Engineer: A tryptophan sits on one of the strands at this site, with other aromatic side chains close by. The target is a putative integron gene cassette protein from bacteria, and the binder is a helical minibinder of 87 residues.

The target sequence is MNLRNGWNIEFQKNIHMYCHRLITTKGDKHYEVPCEDTPAGFVGIWLYGLELDEMTLSDLQAGLVEWAESSGCTYRIYNTRGVYLTNEPHVQADV

The starting design is NDDFMEDLFEIYYEGLARLIKRLSKVIKRSKKKSDRKEARQLKKQLKVVSKELRKAEKDGDYKRGRKIFEEARRLYRAIKKLLKRVA

The two are predicted to dock like this:
């Protein structure tokens, strides 16, 4: 999928491992981003471990948001352990 | 890496706890006996999986943790079907 900021993001299902991957490319940049459909009801996407400078990280994150929203999924995009961007609503006690 | 696996452990604990809570409501509230029975069986299996997952995390056994994640996902799919049926 080609995103407005020039990133291409393709989902790669990993039938033989525990995680899927998003193959993200823009020009010479190529990153494989872990992706997981979680039982907590969101798609997890993990950017940490990709040794990205701040500008590349922000640019790729914007592409990932567009990808996830166009896919119609609830997401958490993790920049560090326990720190993430999300489109989750505020959780009610009985949800 | 270790940070990724620790995020997954925490996410799965959160997901399993939410599913157990929802199944407990089906057990208390559903008028259909077969749905209550299924909810009790699934809740029992979730508690076993949650305990195994905590042990795998405590032992640092990420290979076993990943296998338990797969079992949790299978249970999650079954629970989603039940919850849609009783909605």
């Amino acid at each position: 999928m080609n995103l407005r900021n020039g990133w291409n993001i393709e989902f790669q299902k990993n039938i033989h491992m525990y995680c899927h991957r998003l193959i993200t490319t823009k020009g010479d940049k190529h990153y494989e981003v872990p992706c997981e459909d979680t039982p907590a009801g969101f798609v997890g996407i993990w950017l940490y471990g990709l040794e990205l400078d701040e500008m590349t990280l922000s640019d790729l994150q914007a592409g990932l948001v567009e990808w996830a929203e166009s896919s119609g999924c609830t997401y958490r995009i993790y920049n560090t352990r326990g720190v993430y961007l999300t489109n989750e609503p505020h959780v009610q006690a009985d949800v | 890496n270790d940070d990724f696996m620790e995020d997954l452990f925490e996410i799965y604990y959160e997901g399993l706890a939410r599913l157990i809570k929802r199944l407990s409501k089906v057990i208390k509230r559903s008028k259909k006996k077969s749905d209550r029975k299924e909810a009790r069986q699934l809740k029992k299996q979730l508690k076993v999986v949650s305990k195994e997952l905590r042990k795998a995390e405590k032992d640092g056994d990420y290979k076993r943790g990943r296998k338990i994640f797969e079992e949790a996902r299978r249970l999650y799919r079954a629970i989603k079907k039940l919850l849609k049926r009783v909605a």

How do they meet?

Analyst: Every structure and change in binding here is a computational prediction, not an observation. That tryptophan is the target's W46, and the binder's first helix lies across it, touching it with F4, D7, L8 and I11. The binder's third helix reaches target Y18 and the stretch from E36 to P39.

Engineer: What does E6D do in the binder's first helix?

Analyst: Computed binding stays about level. E6 rests against target R81, and the shorter aspartate keeps that contact while adding a salt bridge. Either acid seems to suit this neighbor, and E6 stays.

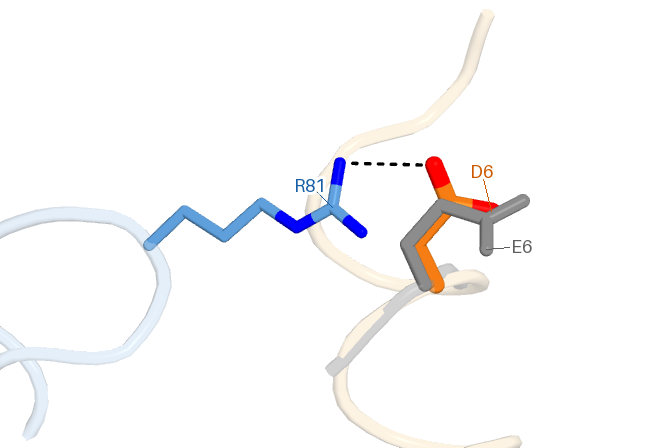
E6D beside target R81, with the old side chain in gray, the new one in orange and target residues in blue. Dashes in these pictures mark polar contacts in a single prediction; the text counts only contacts that most of the models share.

Engineer: And K21L, farther along that helix?

Analyst: That is a predicted loss. Neither side chain has a steady target contact, so the cause is unclear. Contacts shift elsewhere, including the loss of a hydrogen bond from binder Y12 to target E36, and the effect may be indirect.

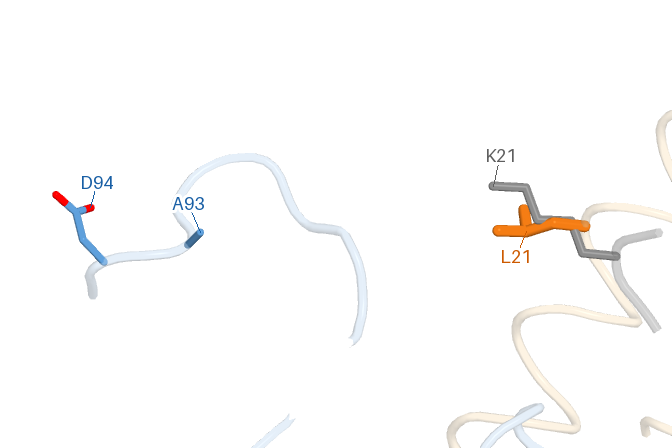
K21L with target A93 and D94.

Engineer: What about the same substitution a turn later, K25L?

Analyst: Predicted affinity is essentially unchanged. Lysine and leucine both lack lasting contact with the target here, so the starting sequence remains the working design.

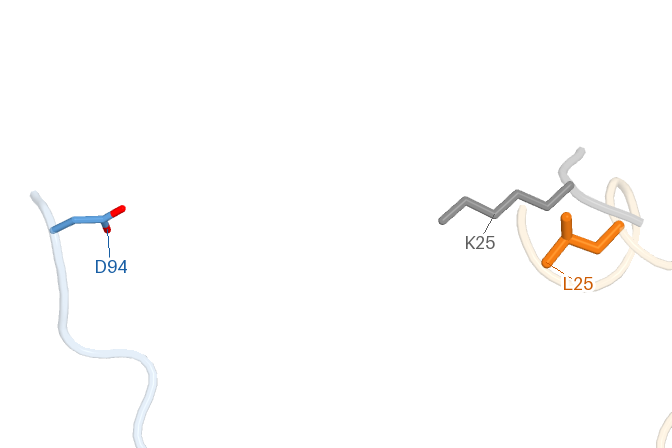
K25L with target D94.

Engineer: How does R66V/Y76W fare in the third helix?

Analyst: It gives a predicted gain and becomes the working design. Binder R66 lay against target Y18, whereas valine only grazes M17. The larger ring at 76 keeps target T38 and P39 and extends to D37. Broader coverage might help, but the two substitutions arrive together, so neither can take the credit.

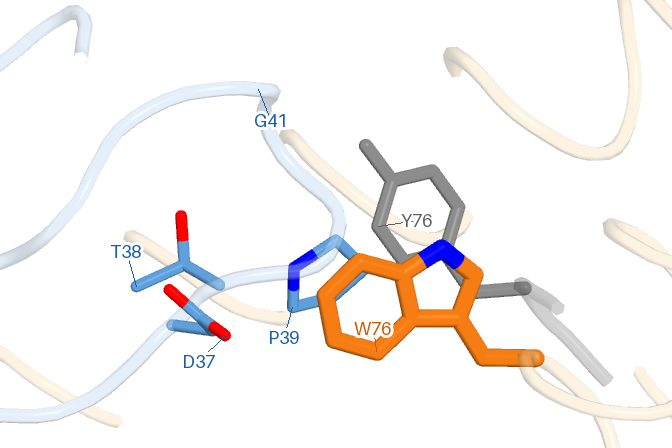
Y76W with target D37, T38, P39 and G41.

Engineer: What happens with G15I/R18S?

Analyst: Computed binding goes down sharply, and the variant has no reliable placement on the target. Binder G15 skims target P39 and A40, where a branched side chain may not fit. Serine is also probably too short to reproduce the hydrogen bond from binder R18 to the P39 backbone. Either could be responsible.

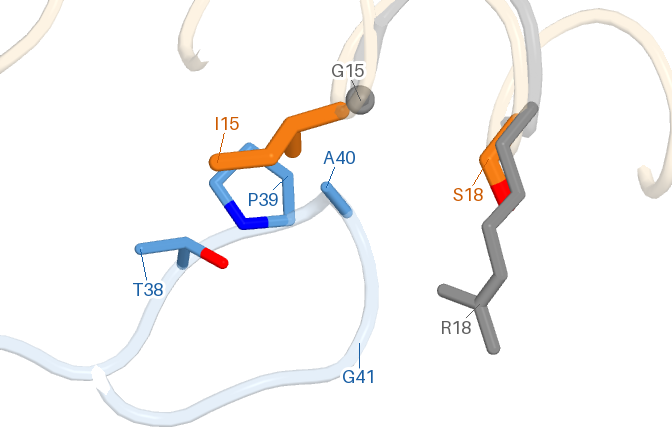
G15I/R18S laid onto the earlier design's pose, with target T38, P39, A40 and G41.

Engineer: And D3N/G15R?

Analyst: A large predicted loss, with the binding mode left uncertain. Binder D3 lies against target Y48 and R81, and asparagine removes a charge that complements the arginine. Bulk at 15 is common to this variant and the previous one, which suggests crowding near target P39, though neither tests it alone.

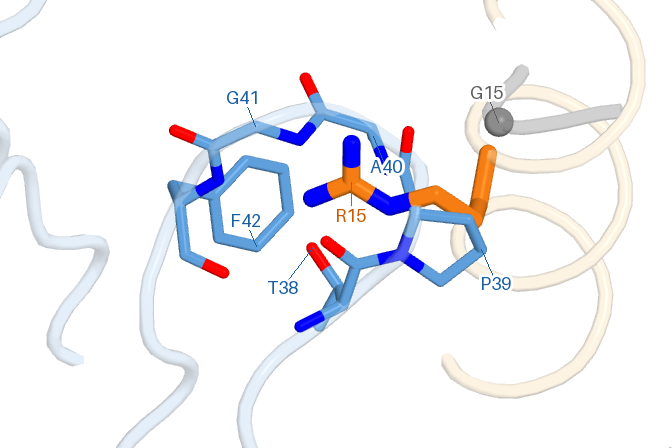
G15R laid onto the earlier design's pose, with target residues T38 through F42.

Engineer: What comes of D7R/W76K?

Analyst: The pair is computed to be strongly unfavorable, and no dependable complex emerges. Binder D7 hydrogen-bonds to target Y48 and the G82 backbone, right beside R81, so arginine would bring like charges together. Lysine at 76 also removes the ring covering target D37 to P39. Their shares cannot be separated.

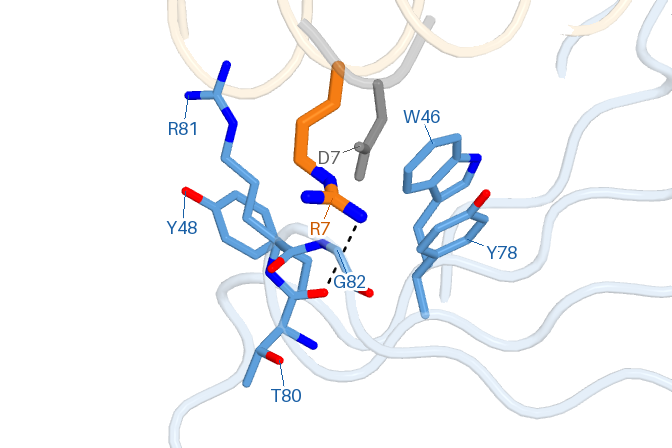
D7R with target W46, Y48, Y78, T80, R81 and G82.

Engineer: How about F4Y/L8E?

Analyst: Predicted affinity is much lower, and the binder's position is in doubt. Its F4 touches target C19, W46 and Y48, while its L8 leans on W46. A hydroxyl and a carboxylate may both be costly to bury against this largely nonpolar surface.

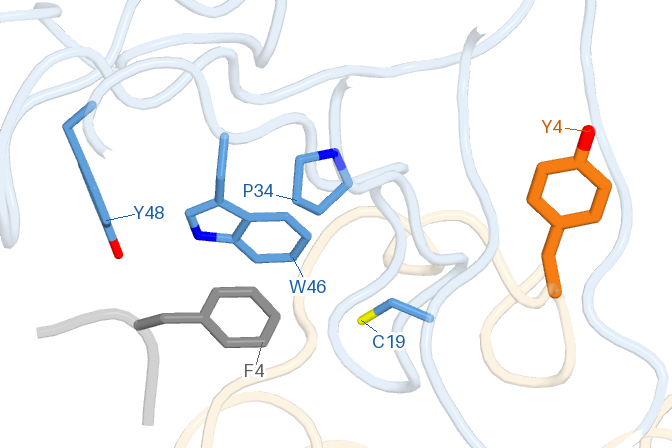
F4Y laid onto the earlier design's pose, with target C19, P34, W46 and Y48.

Engineer: And N1S/W76T?

Analyst: Computed binding goes down. Binder N1 only brushes target Y48, and serine makes no lasting contact. Threonine at 76 keeps target P39 but gives up D37 and T38. Losing the broad ring is a plausible cause, although the terminal substitution comes with it.

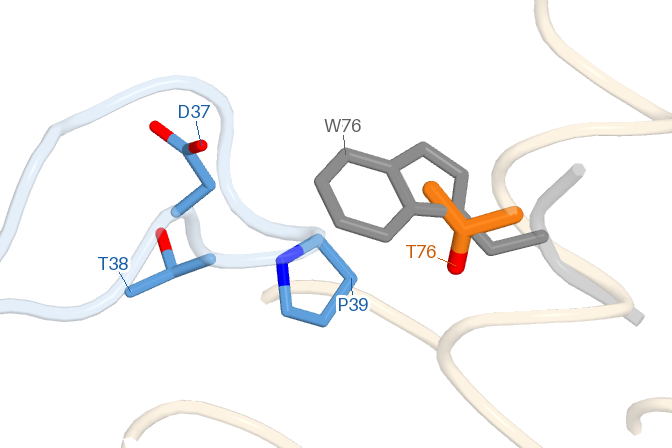
W76T with target D37, T38 and P39.

Engineer: What does E70W do by itself?

Analyst: It brings a large predicted loss and no trustworthy pose. Binder E70 sits against target M17 in the working design. Tryptophan may be too bulky and rigid for a space that a flexible glutamate fits.

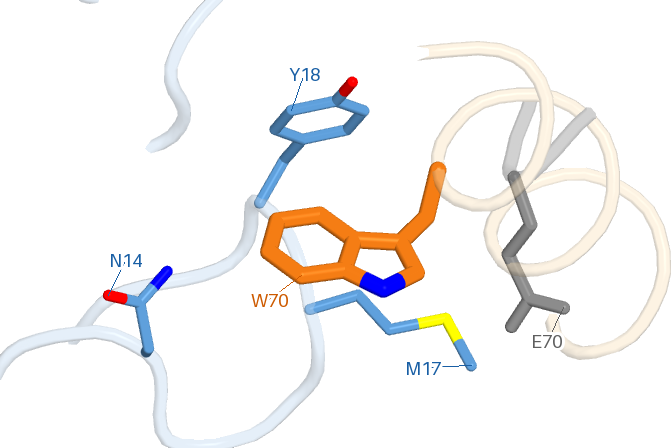
E70W with target N14, M17 and Y18.

Engineer: Back in the first helix, what about I11M/Y12I?

Analyst: Computed binding falls steeply. Binder I11 nestles among target T38, F42, W46 and Y78, and methionine trades Y78 for G44. At 12, isoleucine loses the tyrosine's contact with target P39. Both new side chains are hydrophobic, so shape probably matters as well as nonpolar character.

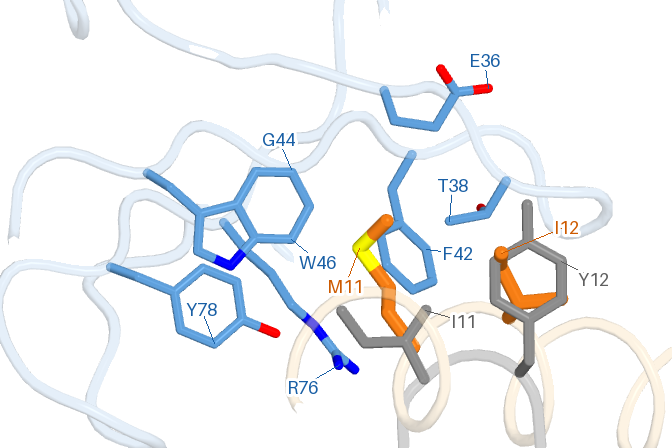
I11M/Y12I with target E36, T38, F42, G44, W46, R76 and Y78.

Engineer: And R73M, in the third helix?

Analyst: Predicted affinity is higher, and the working design takes on M73. Arginine formed a salt bridge with target E36 and a hydrogen bond to the D37 backbone. Methionine gives up both but settles against Y18, D37, T38 and P39. That packing appears to be worth more than the polar pairings, which compete with water.

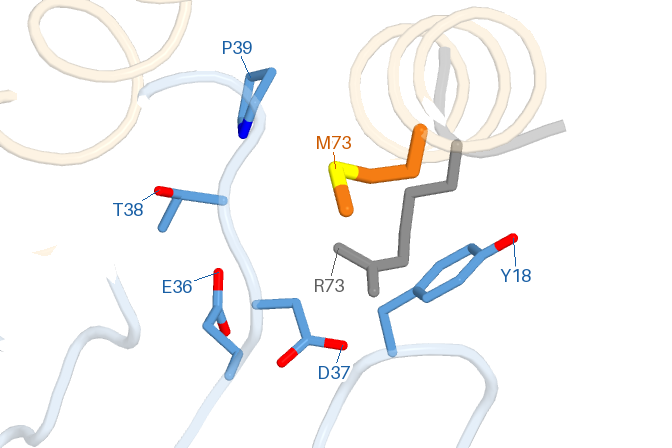
R73M with target Y18, E36, D37, T38 and P39.

Engineer: Where does F4V/M73F land?

Analyst: It is computed to be unfavorable. Valine at 4 still reaches target W46 and Y48, but phenylalanine at 73 keeps only Y18 and loses D37 through P39. A rigid ring may follow that surface less well than methionine, though the smaller side chain at 4 could contribute too.

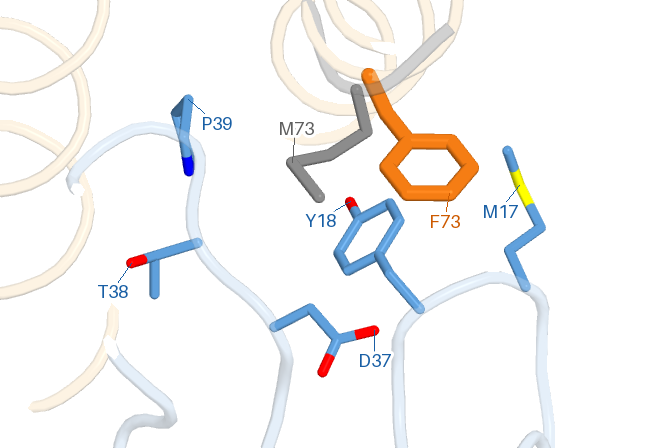
M73F with target M17, Y18, D37, T38 and P39.

Engineer: What is the effect of E14F?

Analyst: A large predicted loss, without a convincing bound arrangement. Binder E14 touches target A40 and forms a salt bridge with target R76. Phenylalanine cannot pair with that charge and adds bulk. The acid seems useful here even with the target's E88 nearby.

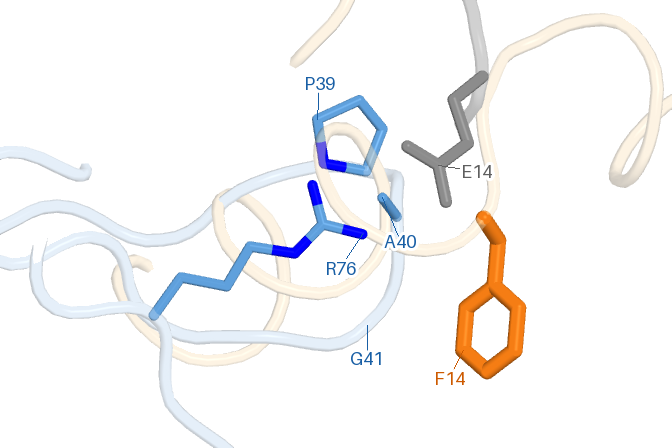
E14F laid onto the earlier design's pose, with target P39, A40, G41 and R76.

Engineer: What if W76Y restores the original tyrosine?

Analyst: Computed binding goes up, and the working design adopts it. With M73 present, either ring touches only target P39, so tryptophan's earlier reach is gone. New salt bridges appear from binder D7 to target R81 and from binder R18 to target E88, perhaps because the binder sits slightly differently.

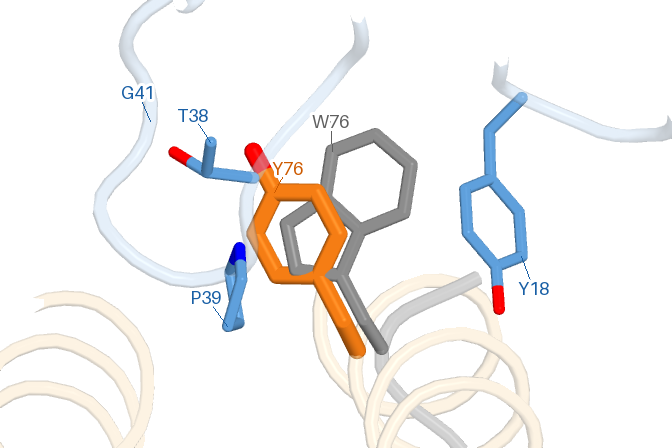
W76Y with target Y18, T38, P39 and G41.

Engineer: And Y12L alone?

Analyst: The result is a predicted loss. Binder Y12 rests on target P39, which leucine hardly reaches. Binder F69 picks up contacts with target E36, T38 and P39, while binder L8 leaves W46. Aromatic rings stack well on proline, which may explain the preference for tyrosine.

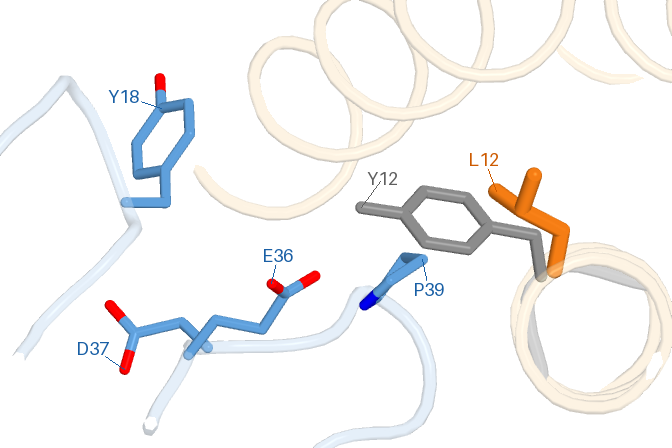
Y12L with target Y18, E36, D37 and P39.

Engineer: How does I11T compare?

Analyst: Predicted affinity is far lower. Threonine keeps target T38 and F42 but loses W46 and Y78. It is branched like isoleucine, yet smaller and polar, so it probably underfills this aromatic pocket and puts a hydroxyl in unsuitable surroundings.

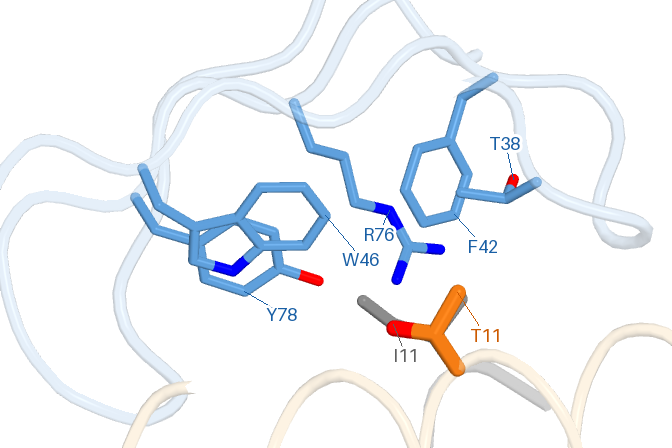
I11T with target T38, F42, W46, R76 and Y78.

Engineer: What about F4K/E14P?

Analyst: That is computed to be highly unfavorable, and the pose is unreliable. Lysine puts a charge where binder F4 meets target W46 and Y48. Proline removes the acid paired with target R76 and can distort a helix. Either substitution could account for it.

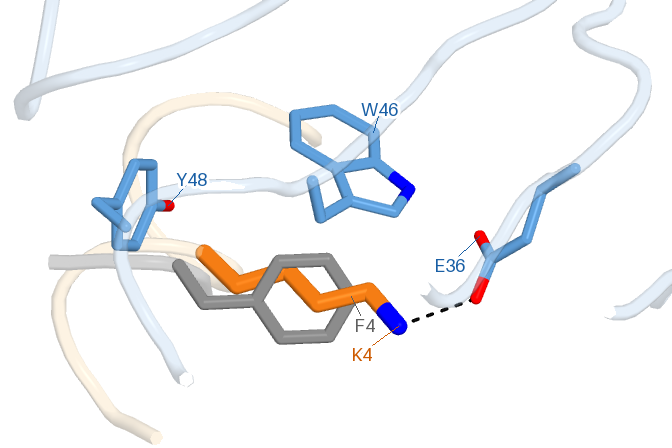
F4K with target E36, W46 and Y48.

Engineer: And Y76F in the binder?

Analyst: Computed binding goes down, so tyrosine stays. Both rings lie on target P39 and differ only by a hydroxyl. No hydrogen bond from that group to the target is evident, so the contacts leave this result unexplained.

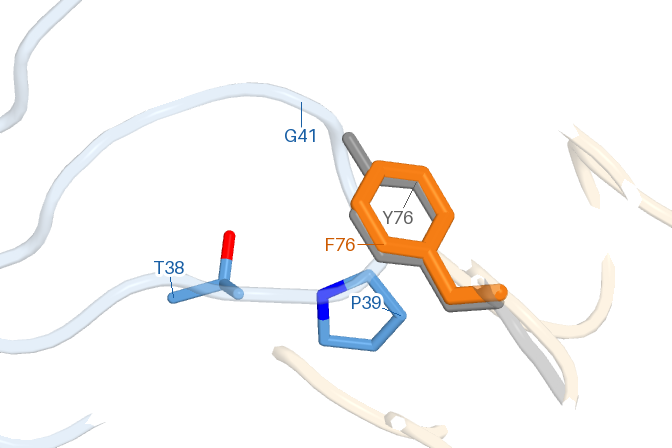
Y76F with target T38, P39 and G41.

Engineer: Which design is best overall?

Analyst: The one carrying R66V/R73M, with position 76 back at tyrosine. Its predicted affinity is far higher than that of the starting design, and its interface is modelled with confidence. R73M is a predicted gain in isolation, whereas R66V never appears as a single substitution.

Its sequence is NDDFMEDLFEIYYEGLARLIKRLSKVIKRSKKKSDRKEARQLKKQLKVVSKELRKAEKDGDYKRGVKIFEEAMRLYRAIKKLLKRVA

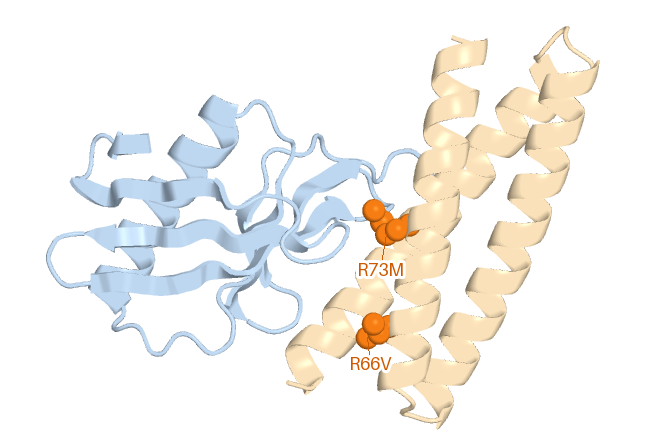
The final complex, with the target in pale blue, the binder in pale orange and side chains that differ from the start as orange spheres.

Engineer: So what does this target want from a binder?

Analyst: The predictions favor a closely fitted nonpolar center. Binder I11 fills the pocket of target T38, F42, W46 and Y78, with hydrophobic F4 and L8 also covering W46. Around target P39, they favor a flexible methionine at 73 and tyrosines at 12 and 76. Beside that center, they favor acids facing the target's arginines: binder E14 toward R76, and D7 with either acid at 6 toward R81. Binder R18 adds a hydrogen bond to the target's A40 backbone.

They disfavor a small polar residue at 11, leucine at 12 or 21, and bulky rings at 14 or 70. With less certainty, because the evidence comes from paired substitutions, they argue for keeping glycine at 15 and avoiding charges at 4 and 8 or a positive side chain at 7.